# Designing a nanobody against ferrous iron transport protein A

The target is ferrous iron transport protein A from an Actinomycetes bacterium: MTISIGSRVKVRRDPDFGPGPWPAEPTATVIGPPQVVEGRNGALTTYWVEFDEPQTDADGDGPYATSQVLEKYLELEGA

The starting nanobody, numbered sequentially along its chain: QVQLQESGGGLVQPGGSLRLSCAASGTFSFRDSNGWYRQAPGKERELVASIFEEFIFSYAESVEGRFTISRDNVKNTLYLQMNSLKPEDTAMYYCRDKETKSWGQGTQVTVSS

Predicted starting complex, target first:
């Protein structure tokens, strides 16, 4: 299933690997089409998002305005 | 021991472009997470862009759409392509490997008429 540009999402943490890069589990808007990237363990689908509020990553760096996010961490907030 | 060395800074006119490079030496390879940061005189060091893992790119608002972070794992080199430069981009630019928390020495970028 493809997530549309303009979709509202929550960027979830990965419970198996700790807080991930975005420990606040921020809300965001999808701003681009899906892109496939080559990860260490094969192809992954990502989306570009723009955060509602500037974000700080798990290392304390920031603020970030936009990021790619793996599809598996995106939770649609509304159809 | 990780040693990071930036290059590619210089003096450029507004609207110009520069490409910064950050090479790692020794047996070190860039790990999954690295980034570019900058510090202007009298200001705190701020994030510019990061790569999380090999392929997740993220940007600060002030540079979104103008700067592109990339990494060449074969050359073991981190890059920052800076386009549409503004006087506000004047700063010392630093690369960092976030896994080892290593910083480079910095390279000066000056954008002025």
């Amino acid at each position: 299933m493809t997530i549309s540009i303009g979709s509202r999402v929550k960027v979830r943490r990965d419970p198996d690997f700790g807080p991930g890069p975005w420990p606040a589990e921020p809300t965001a808007t999808v701003i681009g089409p899906p892109q496939v990237v080559e990860g260490r363990n094969g192809a992954l689908t990502t989306y570009w998002v723009e955060f509602d509020e500037p974000q700080t990553d798990a290392d304390g760096d920031g603020p970030y305005a936009t990021s790619q996010v793996l599809e598996k961490y995106l939770e649609l907030e509304g159809a | 021991q990780v040693q990071l060395q930036e290059s590619g800074g210089g003096l450029v006119q507004p609207g110009g472009s520069l490409r910064l490079s950050c090479a790692a030496s020794g047996t070190f390879s860039f790990r999954d997470s690295n980034g570019w940061y900058r510090q202007a005189p009298g200001k705190e060091r701020e994030l510019v862009a990061s790569i999380f893992e090999e392929f997740i790119f993220s940007y600060a608002e002030s540079v979104e759409g103008r700067f592109t972070i990339s990494r060449d794992n074969v050359k073991n080199t981190l890059y920052l392509q800076m386009n549409s430069l503004k006087p506000e981009d004047t700063a010392m630019y630093y690369c960092r490997d976030k896994e080892t928390k290593s910083w480079g020495q910095g390279t000066q970028v000056t954008v002025s008429s």

All structures and binding changes here are computed predictions, not measurements.

1. The first mutant combines D32->H, F55->Y, I56->W and R96->N. Binder D32 and R96 form salt bridges with target R40 and D61, respectively. In CDR2, F55 rests on target V37, G39 and L44, and I56 on Q68 and L70. Predicted binding is greatly reduced, with no reliable placement on the target, so the starting design remains the parent. Lost charge pairs and added bulk are both possible causes.

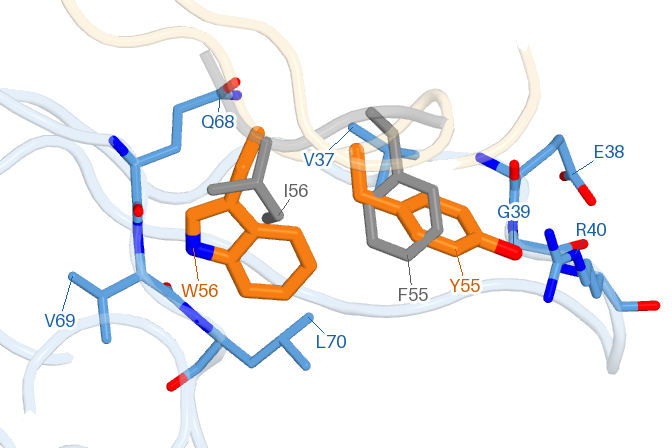
F55->Y and I56->W on the parent's pose near target V37, R40 and L70, with old side chains gray, new ones orange and target residues blue. Throughout, dashed lines are the polar contacts of just the one model drawn; a bond that most other predictions lack is treated as absent in the text.

2. Next come I56->T and S58->V. Binder I56 touches target Q68 and L70, while S58 nestles against W22, Y64 and S67, hydrogen bonding to the last. The calculation strongly disfavors the pair and finds no convincing pose. Threonine offers less nonpolar surface, and branched valine may crowd the serine's site.

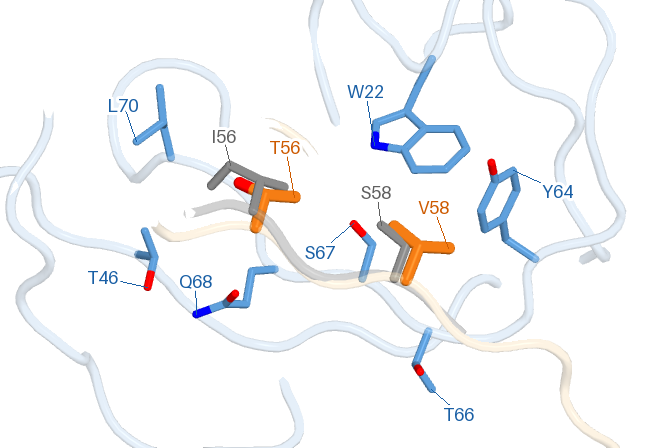
I56->T and S58->V on the parent's pose near target W22, Y64 and Q68.

3. Here S58->V is paired with F52->W. Binder F52 lies against target P21, W22, D57 and Y64, sharing W22 and Y64 with S58. This mutant ranks worse. The pose shifts: the tryptophan leaves target W22 and Y64 and reaches G20, A58 and D59, the valine cannot hydrogen bond to S67, and binder S50 loses its hold on Y64. The larger pair probably does not fit the original arrangement.

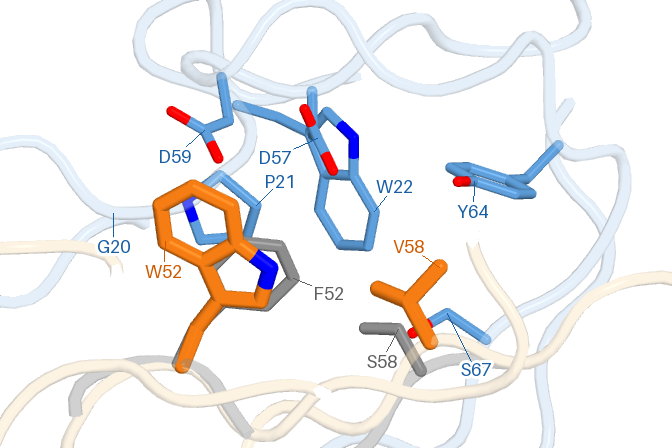
F52->W and S58->V near target P21, W22 and Y64, with the parent laid onto the new pose.

4. I56->T and S58->W replace the isoleucine beside target Q68 and L70 and the serine bonded to target S67. The mutant is expected to be a much weaker binder, and its pose is uncertain. Tryptophan may be too big for the serine's space, though the threonine could also be responsible.

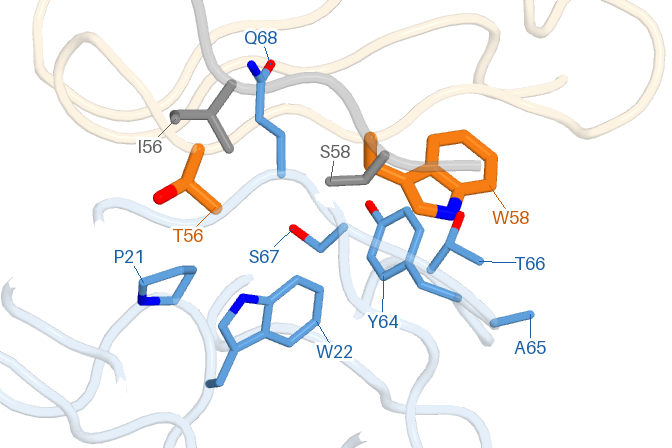
I56->T and S58->W near target W22, S67 and Q68.

5. I56->M and F57->L alter neighbors in CDR2. Binder I56 contacts target Q68 and L70; F57 leans on W48 and Q68 and pairs its backbone with Q68. Predicted binding is improved, and this becomes the parent. Methionine adds contacts with target P21, V69 and Y73, leucine preserves the phenylalanine's interactions, and binder E53 gains a hydrogen bond to Y73. A flexible, unbranched side chain plausibly follows this surface better, although the two changes are not tested separately.

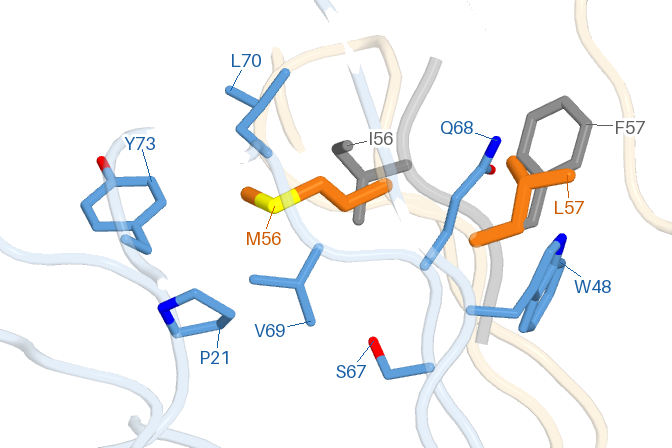
I56->M and F57->L near target P21, W48, Q68 and Y73.

6. This mutant carries M56->L, L57->R, Y59->M and K98->D. Binder M56 spans target P21, Q68 to L70, and Y73, while L57 and Y59 both touch target W48. In CDR3, K98 forms salt bridges with target D57, D59 and D61. The result ranks far worse and cannot be placed with confidence. An aspartate facing that acidic cluster should be repelled, but the other changes may contribute.

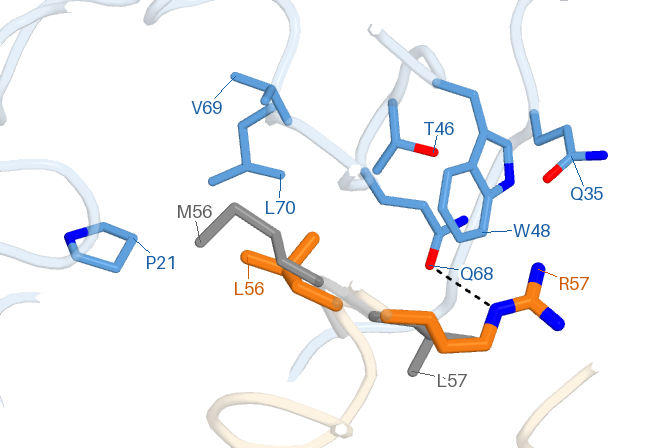
M56->L and L57->R near target W48, Q68 and L70.

7. F52->Y adds a hydroxyl to the ring beside target P21, W22, D57 and Y64, and S58->G removes the side chain bonded to target S67. The mutant is predicted to bind more weakly. Tyrosine hydrogen bonds to target D57 and Y64 but loses W22, glycine only grazes its surroundings, and binder M56 slips off Q68 and V69. The new hydrogen bonds apparently do not repay the looser packing.

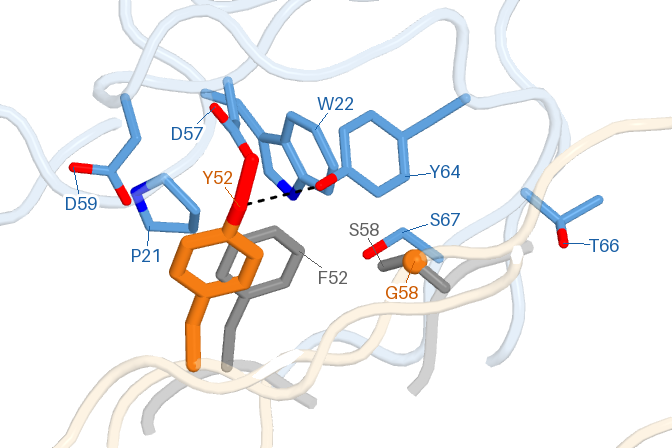
F52->Y and S58->G near target W22, D57 and Y64.

8. F52->Y now accompanies S58->N, again replacing binder residues that touch target W22 and Y64. Predicted binding drops sharply, and no dependable pose emerges. Since the same tyrosine fares less badly with glycine, the asparagine probably accounts for the extra loss, perhaps through crowding.

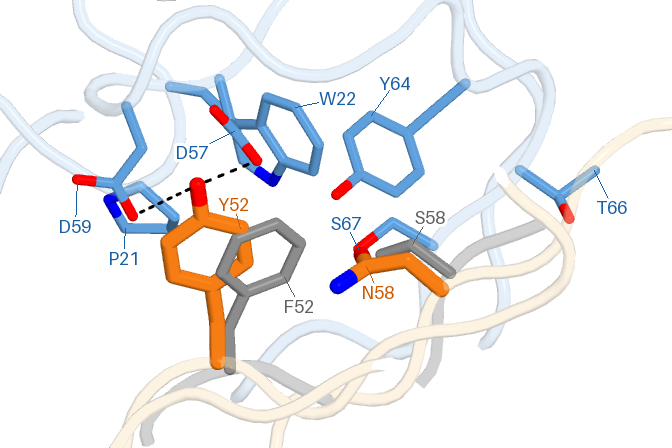
F52->Y and S58->N near target W22, Y64 and S67.

9. L57->N and S58->D change the leucine on target W48 and Q68 and the serine against target W22, Y64 and S67. The pair is heavily disfavored by the calculation, which leaves the binding mode unresolved. Both put strongly polar groups against aromatic surfaces, where shedding water is likely costly.

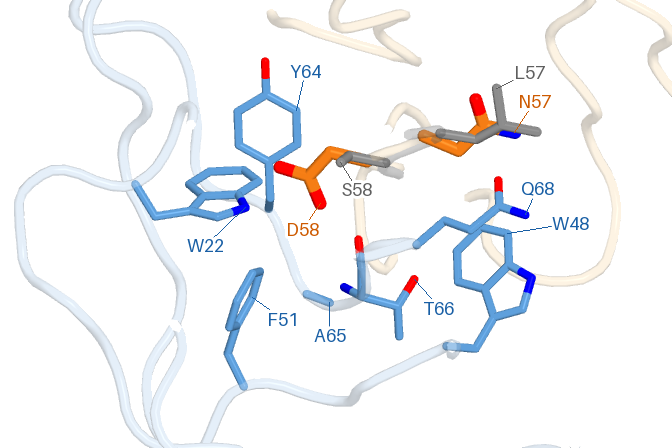
L57->N and S58->D on the parent's pose near target W22, W48 and Y64.

10. S50->N and S58->P replace serines that hydrogen bond to target Y64 and S67, respectively. A weaker binder is expected. Asparagine keeps the bond to Y64, while proline retains the serine's neighbors without its hydrogen bond. Binder F52, M56 and L57 lose contact with target W22, Q68 and W48, respectively, suggesting that CDR2 sits less snugly.

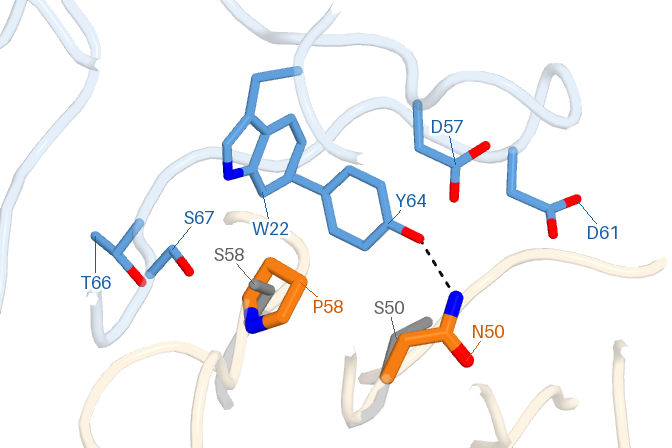
S50->N and S58->P near target W22, Y64 and S67.

11. F55->L shrinks the side chain on target V37, G39 and L44, and K98->N neutralizes the partner of target D57, D59 and D61. This mutant ranks much worse, with no trustworthy pose. Losing the lysine's charge is a likely reason, though the leucine's part is unknown.

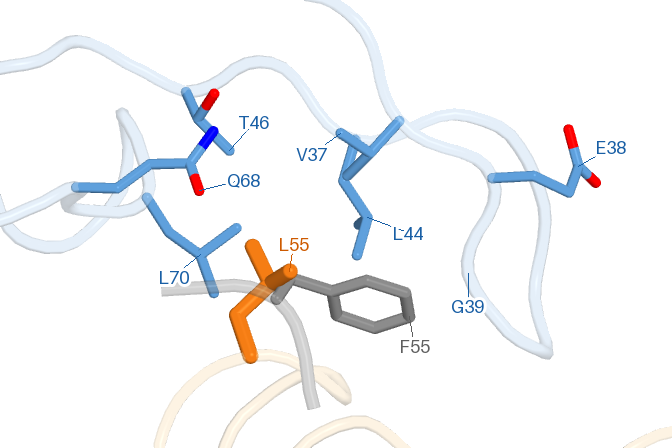
F55->L near target V37, G39 and L44.

12. The next changes are S50->D and F52->L. Binder S50 hydrogen bonds to target Y64, and F52 touches P21, W22, D57 and Y64. The calculation predicts far weaker binding and settles on no clear pose. The aspartate would bring negative charge toward an already acidic target loop, which may be the problem.

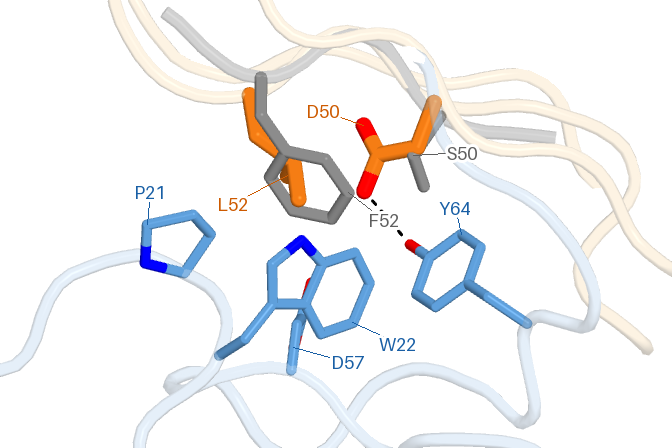
S50->D and F52->L near target W22, D57 and Y64.

13. F55->T and M56->W replace the ring on target V37, G39 and L44 and the methionine reaching from target P21 to Y73. Predicted binding is greatly reduced, and the placement is unreliable. Threonine may give up useful packing, and rigid tryptophan may not fit where methionine bends.

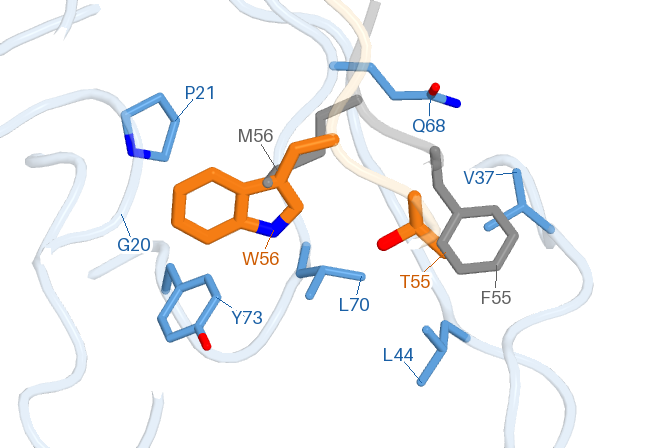
F55->T and M56->W near target V37, L44 and L70.

14. F52->L and S58->A trim two binder residues that meet target W22 and Y64, with the serine also bonded to S67. The calculation favors this mutant, making it the new parent. Leucine keeps target P21, W22 and D57 but releases Y64, and alanine stays against W22, Y64 and S67. The serine's hydrogen bond is evidently dispensable here, and compact nonpolar groups may suit this aromatic patch. The result also casts suspicion on S50->D in mutant 12, which shares the leucine.

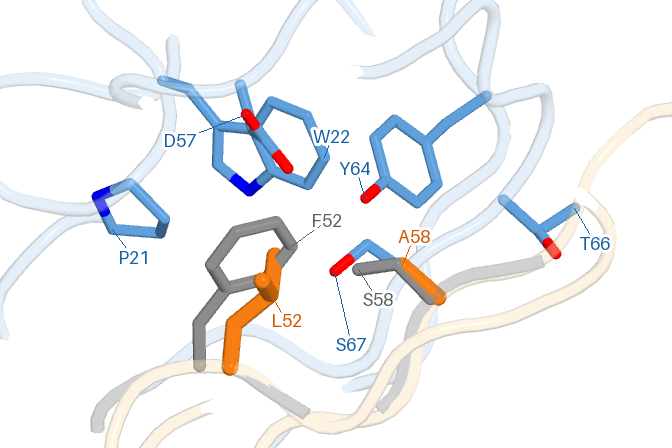
F52->L and S58->A near target P21, W22 and Y64.

15. F28->G, S29->A and S33->K in CDR1 join E99->D in CDR3. None of the old residues touches the target consistently. The mutant is predicted to bind more tightly, and all four changes carry forward. Only K33 makes a steady contact, a salt bridge with target D59. Elsewhere, binder E54 trades its salt bridge with target R40 for contact with L70, and F55 leaves V37. More positive charge beside the acidic loop is a plausible explanation, but no mutant isolates it.

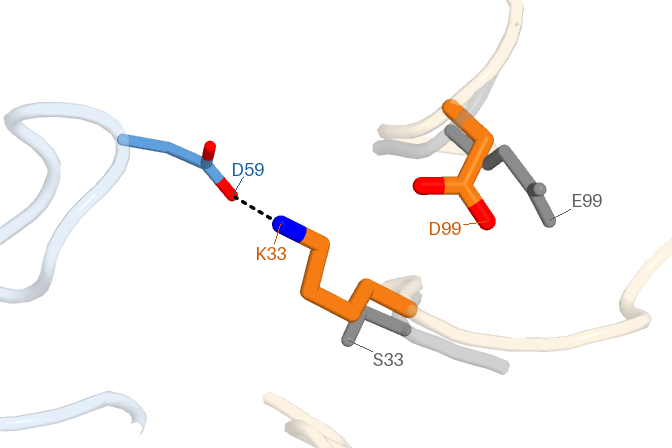
S33->K and E99->D, with target D59.

16. E53->W and A58->L enlarge the glutamate on target P21 and the alanine against target W22, Y64 and S67. This mutant ranks far worse and lacks a credible pose, so the parent stays. Leucine may overfill position 58, although the tryptophan could also interfere.

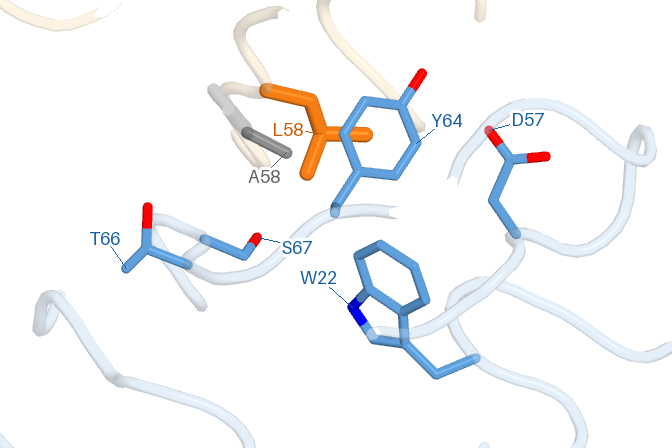
A58->L near target W22, Y64 and S67.

The best design is mutant 15, which is expected to be a much stronger binder than the start and has a confidently modelled interface: QVQLQESGGGLVQPGGSLRLSCAASGTGAFRDKNGWYRQAPGKERELVASILEEFMLAYAESVEGRFTISRDNVKNTLYLQMNSLKPEDTAMYYCRDKDTKSWGQGTQVTVSS

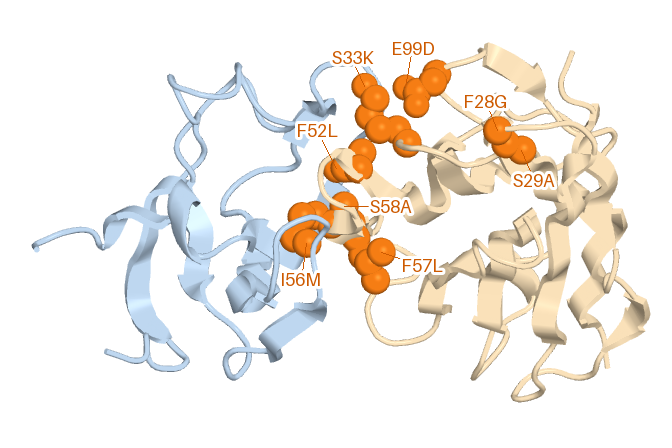
The final complex, with the target pale blue, the binder pale orange and side chains that differ from the start as orange spheres.

The predictions favor a binder whose CDR2 lies closely along the target's strand around Q68. Binder L57 and Y59 pair their backbones with target A65 to Q68 and rest their side chains on W48. Nearby, modest nonpolar residues do well: leucine at binder position 52 against target P21 and W22, flexible methionine at 56 over Q68 to L70, and alanine at 58 against W22, Y64 and S67.

The target's acidic D57, D59 and D61 appear to want positive partners, supplied by binder K33 and K98. Binder Y37 and S50 add hydrogen bonds to target D61 and Y64, while E54 pairs with target K72.

The calculation disfavors mutants with glycine or anything larger than serine at binder position 58, aromatics bigger than phenylalanine at 52, threonine or tryptophan at 56, strongly polar residues at 57, aspartate at 50, or no positive charge at 98. Each of these comes alongside other changes, so they are patterns to be wary of rather than isolated effects.